# A minibinder against a DUF1830 domain-containing protein

The target was a DUF1830 domain-containing protein from Cyanophyceae.

Target sequence: MNSLSSQASPKNLCCYVNSTRHIQIARIIDVPNWYFERVVFPGERLMFEAPLEAHLEIHTGSMASAILMDTIPCERLRVRSSVSAASL

Starting binder: GIEITEEDLKKLMRKYKRKFKRLWRYLVKRAKELGLDLEEYKDDIIVYIIYQLLKEEIPNPREAYRVALNALENMDIDEFWEFVKEEAEEEQ

The two are predicted to dock like this:
């Protein structure tokens, strides 16, 4: 890639909703020099800023519910601002 | 990989008792704010607490979580839950 992309990617507003009945750990660890971790309760909305190429890992400990660990690209979580550059 | 016993977990909780109690108070507060009953989330809470305490000794978060999950899968959930509640309510 080019040298301009070697700078940290700009962060975008993201939203994750825990639509399960489990307490989850949401974690991003694939961005150099940056660490993100939050607990997300059932039904809770997590608002955060992250580079879109980052991946949000979702972890839960339920054996009875078989909740899977998931890995979500933050691009799929991006909050689209209707007043962003796209509106011009 | 790393495996820990129930006795190791009890030692871990005692070693980091102040952190454990802070985690517990946080969970109780959040559950109250959200109208949730912690008794319905035993597995999730146990693995969360163990994970957070293991991070004191295991620097890699993915490994700390894997060890916590493995411990949960090999324990008596109801017995350990009662131990967690008893430790959280001690006046120490």
């Amino acid at each position: 890639m080019n040298s301009l992309s070697s700078q940290a990617s700009p962060k975008n507003l993201c939203c994750y909703v825990n639509s399960t009945r489990h307490i989850q750990i949401a974690r991003i660890i694939d961005v150099p020099n940056w660490y993100f971790e939050r607990v997300v309760f059932p039904g809770e909305r997590l608002m955060f800023e992250a580079p879109l190429e980052a991946h949000l890992e979702i972890h839960t400990g339920s054996m009875a519910s078989a909740i899977l660990m998931d890995t979500i690209p933050c691009e799929r979580l991006r909050v689209r601002s209707s007043v962003s550059a796209a509106s011009l | 990989g790393i495996e820990i016993t129930e006795e190791d977990l009890k030692k871990l909780m005692r070693k980091y008792k102040r952190k454990f109690k802070r985690l517990w108070r946080y969970l109780v507060k959040r559950a109250k704010e959200l109208g949730l009953d912690l008794e319905e989330y035993k597995d999730d809470i146990i693995v969360y607490i163990i994970y957070q305490l293991l991070k004191e000794e295991i620097p890699n978060p993915r490994e700390a979580y894997r060890v916590a999950l493995n411990a949960l899968e090999n324990m008596d959930i109801d017995e350990f839950w009662e131990f967690v509640k008893e430790e959280a309510e001690e006046e120490q």

Every structure and binding outcome here came from prediction, and nothing was measured.

## Helices 3 and 4 over the target's strands

Round 1 made Y65T and E73R in binder helix 4. Y65 had rested on target I25 and H59 and hydrogen-bonded to the T60 backbone, while E73 lay against target M63. The pair was predicted to strengthen binding and became the reference, the design on which later replacements were made. T65 kept the H59 contact, and both it and the binder's P61 backbone gained hydrogen bonds to target R27. R73 had no steady partner. A smaller residue at 65 may have let the helix settle against R27.

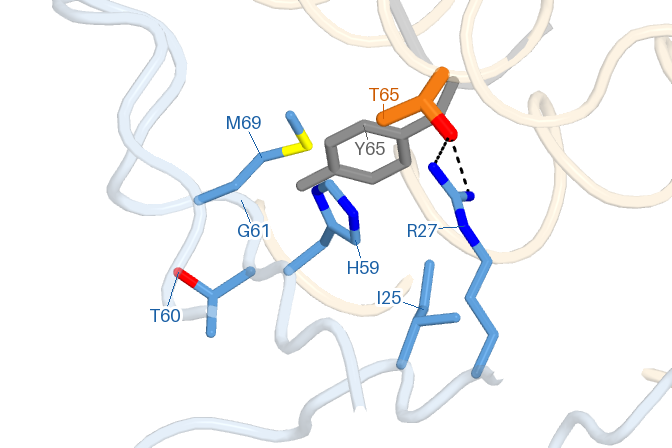
Y65T, with the old side chain in gray, the new one in orange, and target residues including I25, R27 and H59 in blue. Throughout, dashed lines are the polar contacts of just the one model drawn; the text follows the consensus of the predictions, so the two can differ.

Round 2 tried D44G and Y51F in helix 3. D44 had hydrogen-bonded to target H22 and the backbone of I23 and G61, and Y51 to target R27, Y35 and E37. The variant came out behind in the prediction. G44 only grazed the target, and F51 stayed on target I25 without those hydrogen bonds. Either loss of polar contacts could have been responsible.

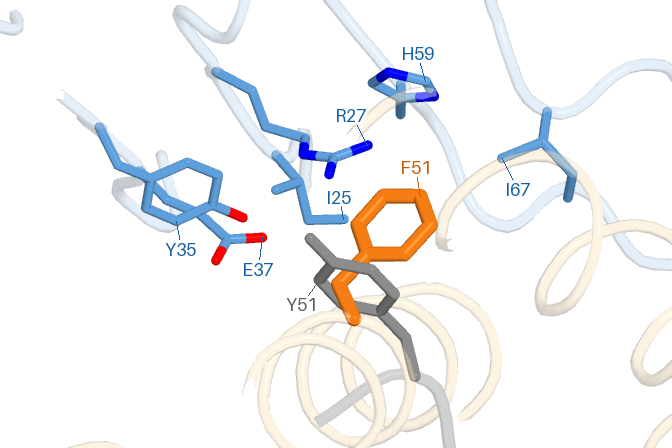
Y51F among target I25, R27, Y35, E37 and H59.

## Around target H22, I23 and F41

Round 3 combined R30D in helix 2 with Y41E and V47R in helix 3. R30 had touched target F41 and formed a salt bridge with target E44, Y41 had covered target I23 and P42, and V47 had met target G61. These replacements were expected to reduce affinity sharply. The binder could not be placed reliably, perhaps because an acid now faced E44 and charges had replaced two packing residues.

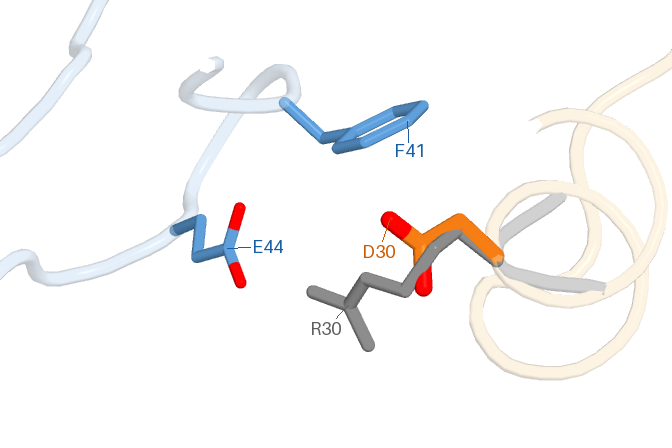
R30D near target F41 and E44, with the variant laid onto the reference's pose.

Round 4 returned to helix 3 with D44Y and Y51D. D44 had held the target loop at H22 and I23, and Y51 had lain across target I25 and E37. The prediction put this variant far behind, with no dependable binding arrangement. Tyrosine may have been too bulky for the loop site, and aspartate too short to stand in for the ring.

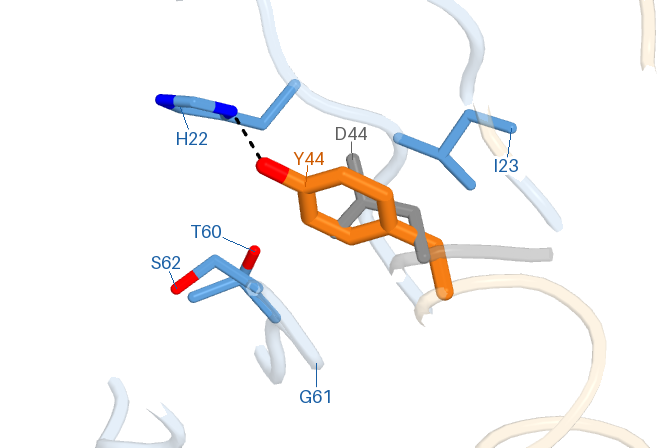
D44Y beside target H22, I23, T60, G61 and S62.

Round 5 introduced R30I, L36E and Y41D. R30 had paired with target E44, L36 in the loop after helix 2 had touched target F41 and P42, and Y41 had contacted target I23 and P42. Binding was predicted to weaken greatly. The new contacts were too uncertain to read, but two acids plausibly suited this largely nonpolar patch poorly.

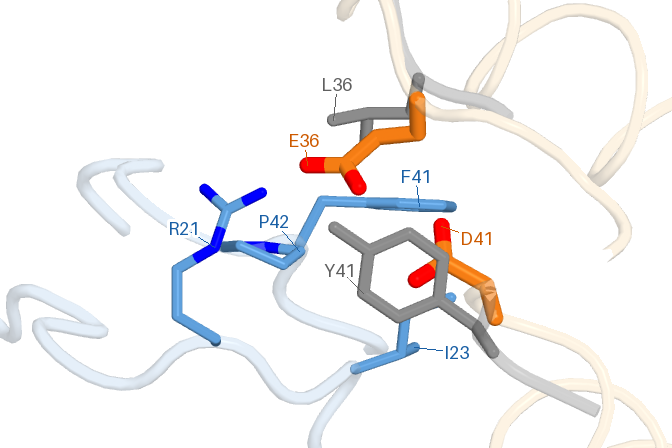
Y41D and L36E near target R21, I23, F41 and P42, with the variant overlaid on the reference's pose.

Round 6 brought together L36F, D44K and, in helix 4, P61I. L36 had sat on target F41 and P42, D44 had bonded to target H22, and P61 had nestled against target R27, I29 and Y35. The set was expected to hurt badly. No trustworthy placement emerged. Reversing the charge at 44 was a plausible cause, though inseparable from the other replacements.

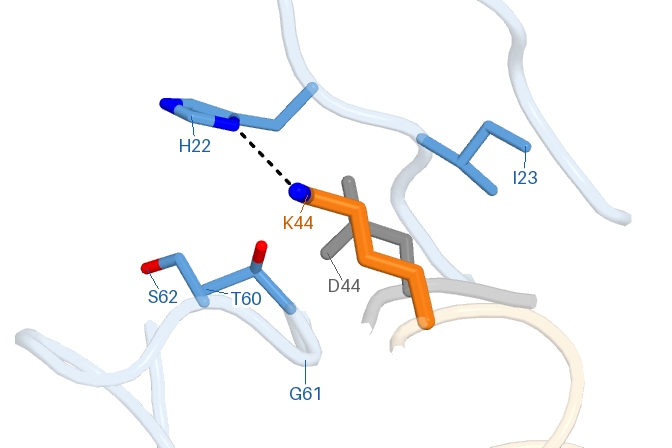
D44K beside target H22, I23, T60, G61 and S62.

## The target's strand face and its flanks

Round 7 made D43E and V47F in helix 3, where D43 had just brushed target G61 and V47 had leaned on it. The pair was expected to enhance affinity and was carried forward as the reference. E43 remained peripheral, whereas F47 spread over target I25, H59, T60 and G61. The ring probably filled space that valine had left open, although it was never tried alone.

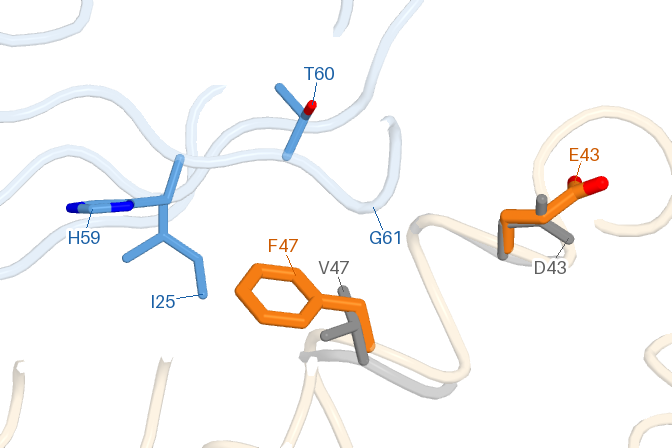
V47F and D43E with target I25, H59, T60 and G61.

Round 8 tested K55R in helix 3 and T65E in helix 4. K55 had bonded to target Y35 and E37, and T65 had engaged target R27 and H59. A large drop in affinity was predicted. Yet R55 kept the lysine's partners, and E65 formed a salt bridge with R27 and a hydrogen bond to H59. Binder F47 lost its hold on H59, but the contacts did not explain so large an effect.

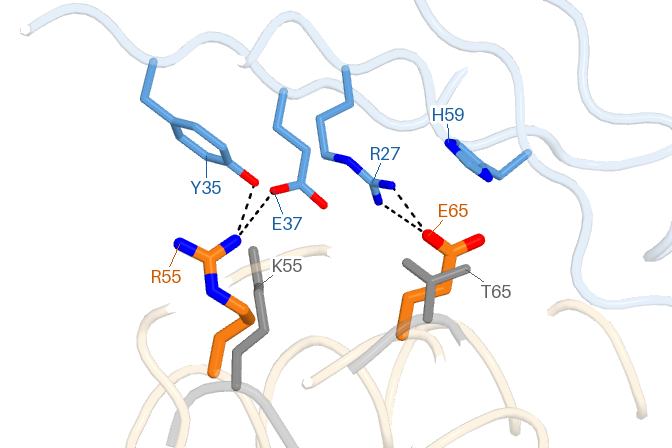
T65E and K55R with target R27, Y35, E37 and H59.

Round 9 placed Y26Q and R30K in helix 2. Y26 had skimmed target V39 and F41, and R30 had contacted target F41 and E44. Predicted binding was about unchanged, so the reference stayed. Q26 made no lasting contact, while K30 preserved both the packing and the salt bridge, suggesting that either basic residue could serve.

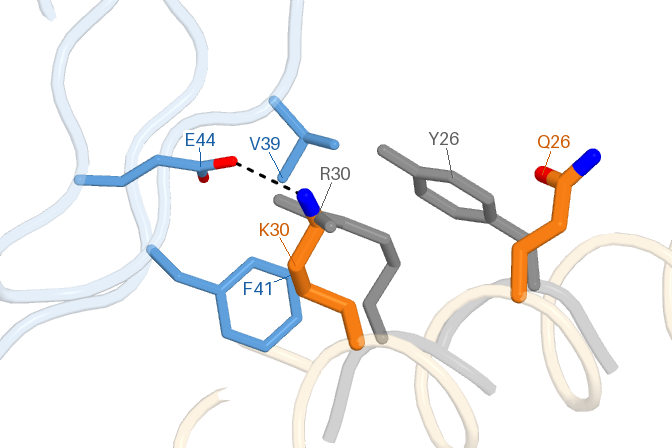
R30K and Y26Q with target V39, F41 and E44.

Round 10 combined Y26N, L36H and Y51G. Y26 had lightly touched target V39 and F41, L36 had covered target F41 and P42, and Y51 had engaged target I25, R27 and E37. This design came out behind in the prediction. H36 retained the packing and added a hydrogen bond to the P42 backbone, but N26 and G51 had no steady contacts. Since round 9 had tolerated losing Y26, removal of the Y51 side chain seemed the likelier cost.

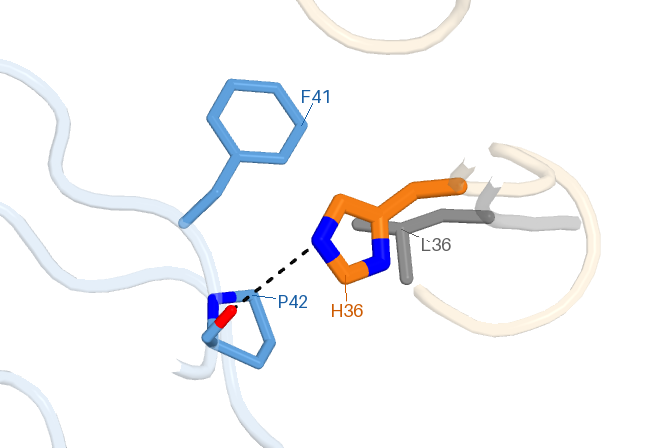
L36H next to target F41 and P42.

Round 11 paired Y51D with L69F in helix 4. Y51 had hydrogen-bonded to both target R27 and E37, while L69 had scarcely reached target T60 and G61. The replacements were predicted to weaken binding. D51 gained a salt bridge to R27 but put its negative charge close to E37, and F69 stayed marginal. A neutral hydroxyl probably suited these oppositely charged neighbours better.

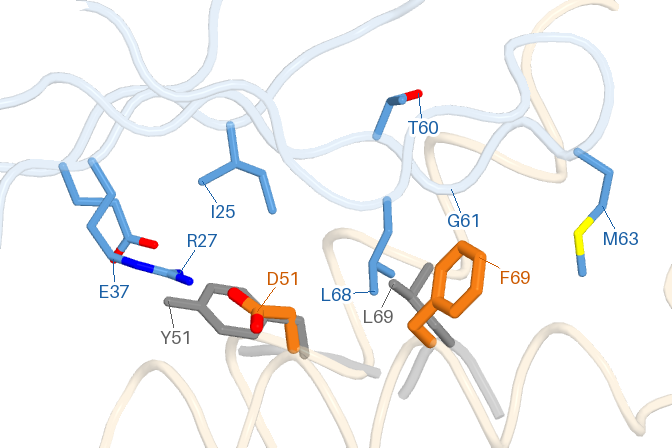
Y51D and L69F with target I25, R27, E37, T60, G61 and M63.

## The helices facing target F41, I23 and R27

Round 12 made A31L in helix 2 and I45V and I50V in helix 3. Of the old residues, only I45 had a steady partner, target I23. The variant came out ahead in the prediction and became the reference. L31 reached target F41, V45 eased away from I23, and V50 stayed off the interface. Binder Y41 also gained packing and a backbone hydrogen bond at target R21. The new nonpolar contact with F41 may have helped, as may a shift in helix packing.

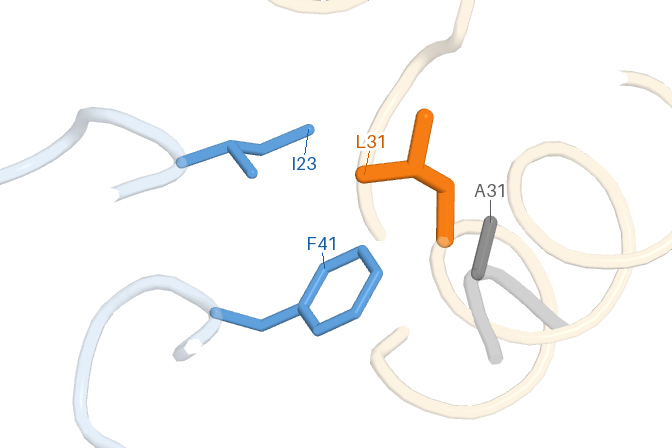
A31L with target I23 and F41.

Round 13 altered helix 4 with T65L and L69V. T65 had hydrogen-bonded to target R27 and touched H59, and L69 had grazed target T60 and G61. Affinity was expected to fall steeply. L65 still met H59 and V69 reached target I67, but the side-chain bond to R27 was gone and binder R62 now lay near that arginine. The missing hydroxyl and neighbouring positive charges were plausible causes.

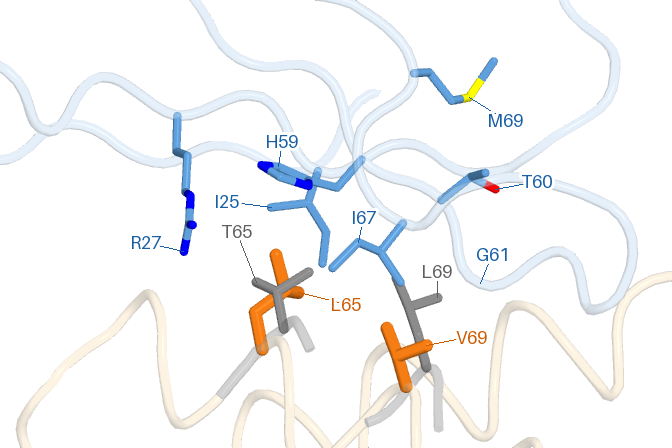
T65L and L69V with target residues including R27, H59, T60, G61 and I67.

Round 14 tried D44N and P61A. D44 had bonded to target H22 and the I23 backbone, and P61 had rested on target R27 and Y35. The pair was expected to hurt. A61 kept the proline's contacts, while N44 bonded to the target backbone at I23 and G61 but lost H22. That hinted at a preference for a carboxylate beside the histidine, though proline's rigidity may also have mattered.

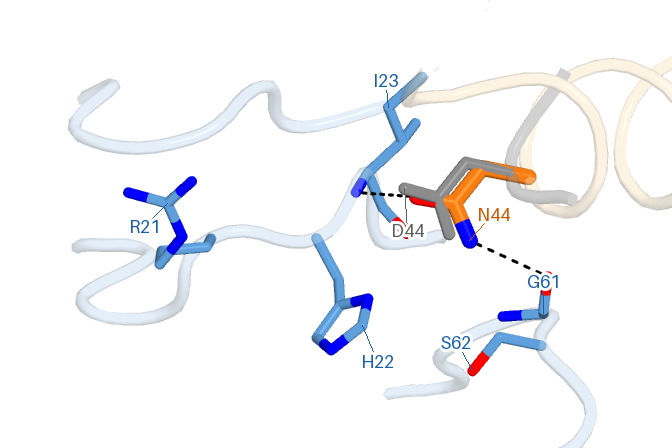
D44N among target R21, H22, I23, G61 and S62.

Round 15 introduced E40D in helix 3 and T65D in helix 4. E40 had only brushed target R21, and T65 had contacted target R27 and H59. The prediction was for reduced affinity. D40 had no stable partner, while D65 formed a salt bridge with R27 and a hydrogen bond to H59. As with E65, the contacts looked favorable, so the cost of stripping water from an acid may have outweighed them.

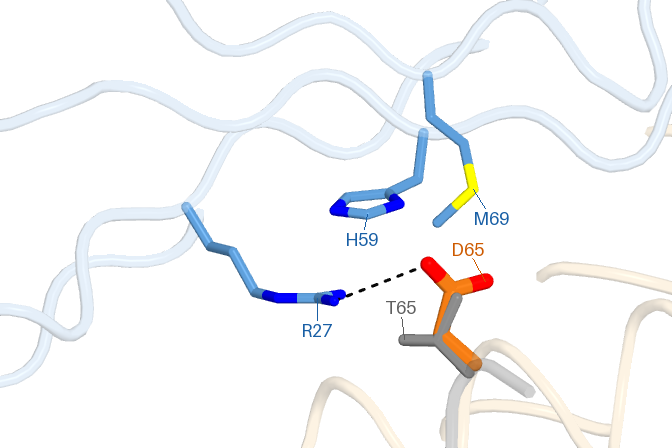
T65D with target R27, H59 and M69.

## The binder's loop and outer helices

Round 16 made Y26L in helix 2 and L36R in the loop. Y26 had lain against target V39 and F41, and L36 against target P42. The variant came out about level in the prediction and was not kept. L26 lost steady contact and R36 barely reached P42, which suggested that neither original contact was essential.

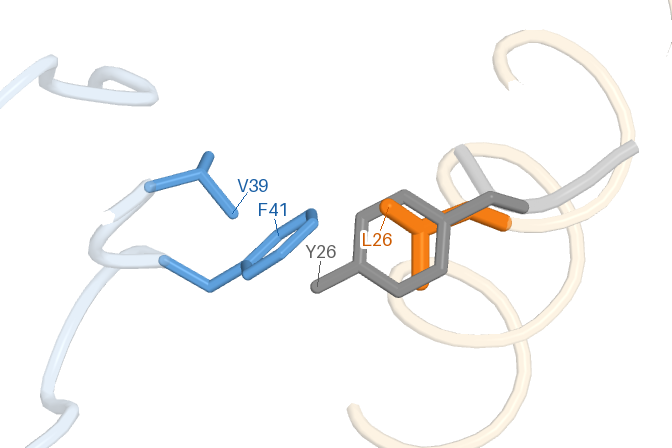
Y26L near target V39 and F41.

Round 17 spread L27A, E43A and L69Y across helices 2, 3 and 4. L27 had pressed on target F41, while E43 had skimmed target S62, and L69 target T60 and G61. Together they were predicted to weaken binding. Y69 gained a hydrogen bond to target H59, but A27 hardly touched F41, and binder F47 and Y48 both left target I25. The lost nonpolar packing probably counted for more than the new bond.

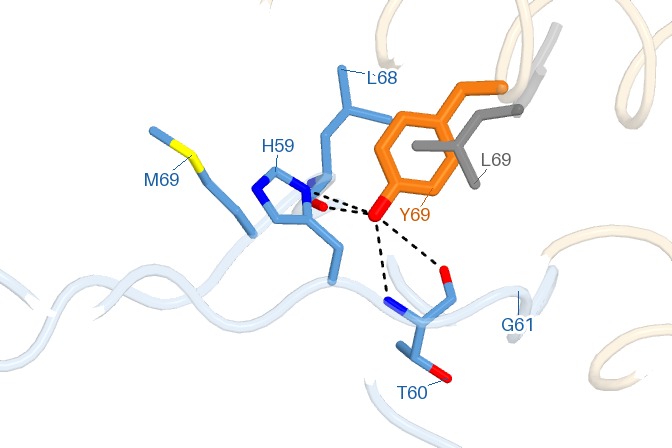
L69Y with target H59, T60, G61, L68 and M69.

Round 18 tested L36E and P61D. L36 had touched target P42, and P61 had sat against target R27 and Y35, its backbone bonded to R27. The design fell far behind in the prediction. E36 formed a salt bridge with target R21, while binder Y41 traded its packing and backbone bond there for a different hydrogen bond. D61 kept only Y35. Disruption at either arginine could have contributed.

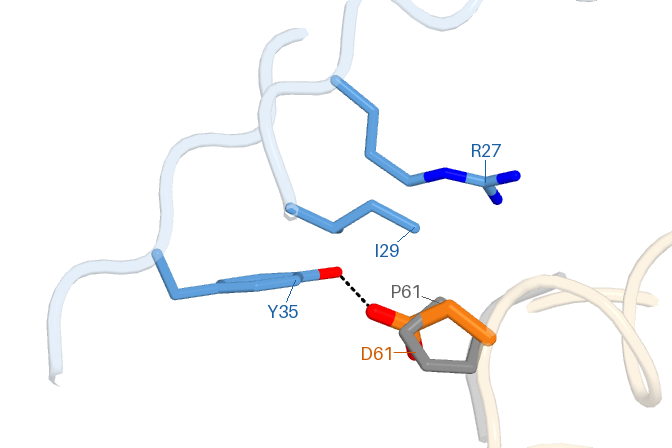
P61D with target R27, I29 and Y35.

## The whole interface

The best design was the reference from round 12, carrying A31L, D43E, I45V, V47F, I50V, Y65T and E73R. It came out far ahead of the start in the prediction, with a confidently modelled interface.

Final binder: GIEITEEDLKKLMRKYKRKFKRLWRYLVKRLKELGLDLEEYKEDVIFYIVYQLLKEEIPNPREATRVALNALRNMDIDEFWEFVKEEAEEEQ

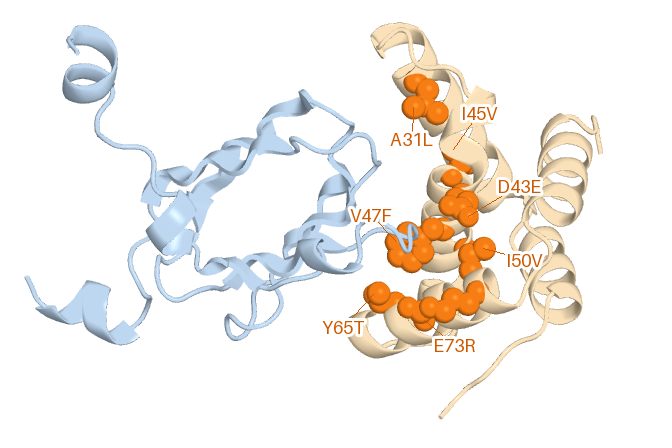
The final complex, with the target in pale blue, the binder in pale orange, and side chains that differ from the start as orange spheres.

Replacements always came in groups, so the preferences of single positions are inferences. The predictions favored nonpolar cover for target F41, supplied by binder L27, L31 and L34, with a basic residue at 30 to meet target E44. They also favored aromatic residues along helix 3: Y41 over target I23 and P42, F47 between target I25 and G61, and Y48 on target I25 and V39.

At the polar sites, the predictions favored aspartate at binder position 44 for target H22, tyrosine at 51 to span target R27 and E37, and a small, neutral threonine at 65 with proline at 61 to hold R27. Binder Q52 and K55 also met target E37, and binder R62 paired with target E57, though their importance was not isolated.

Binder position 26 tolerated change, and 36 accepted arginine. The predictions argued against designs with acids at 36, 41, 51, 61 or 65, even where a new salt bridge formed, and against giving up the hydrogen-bonding groups of D44, Y51 and T65.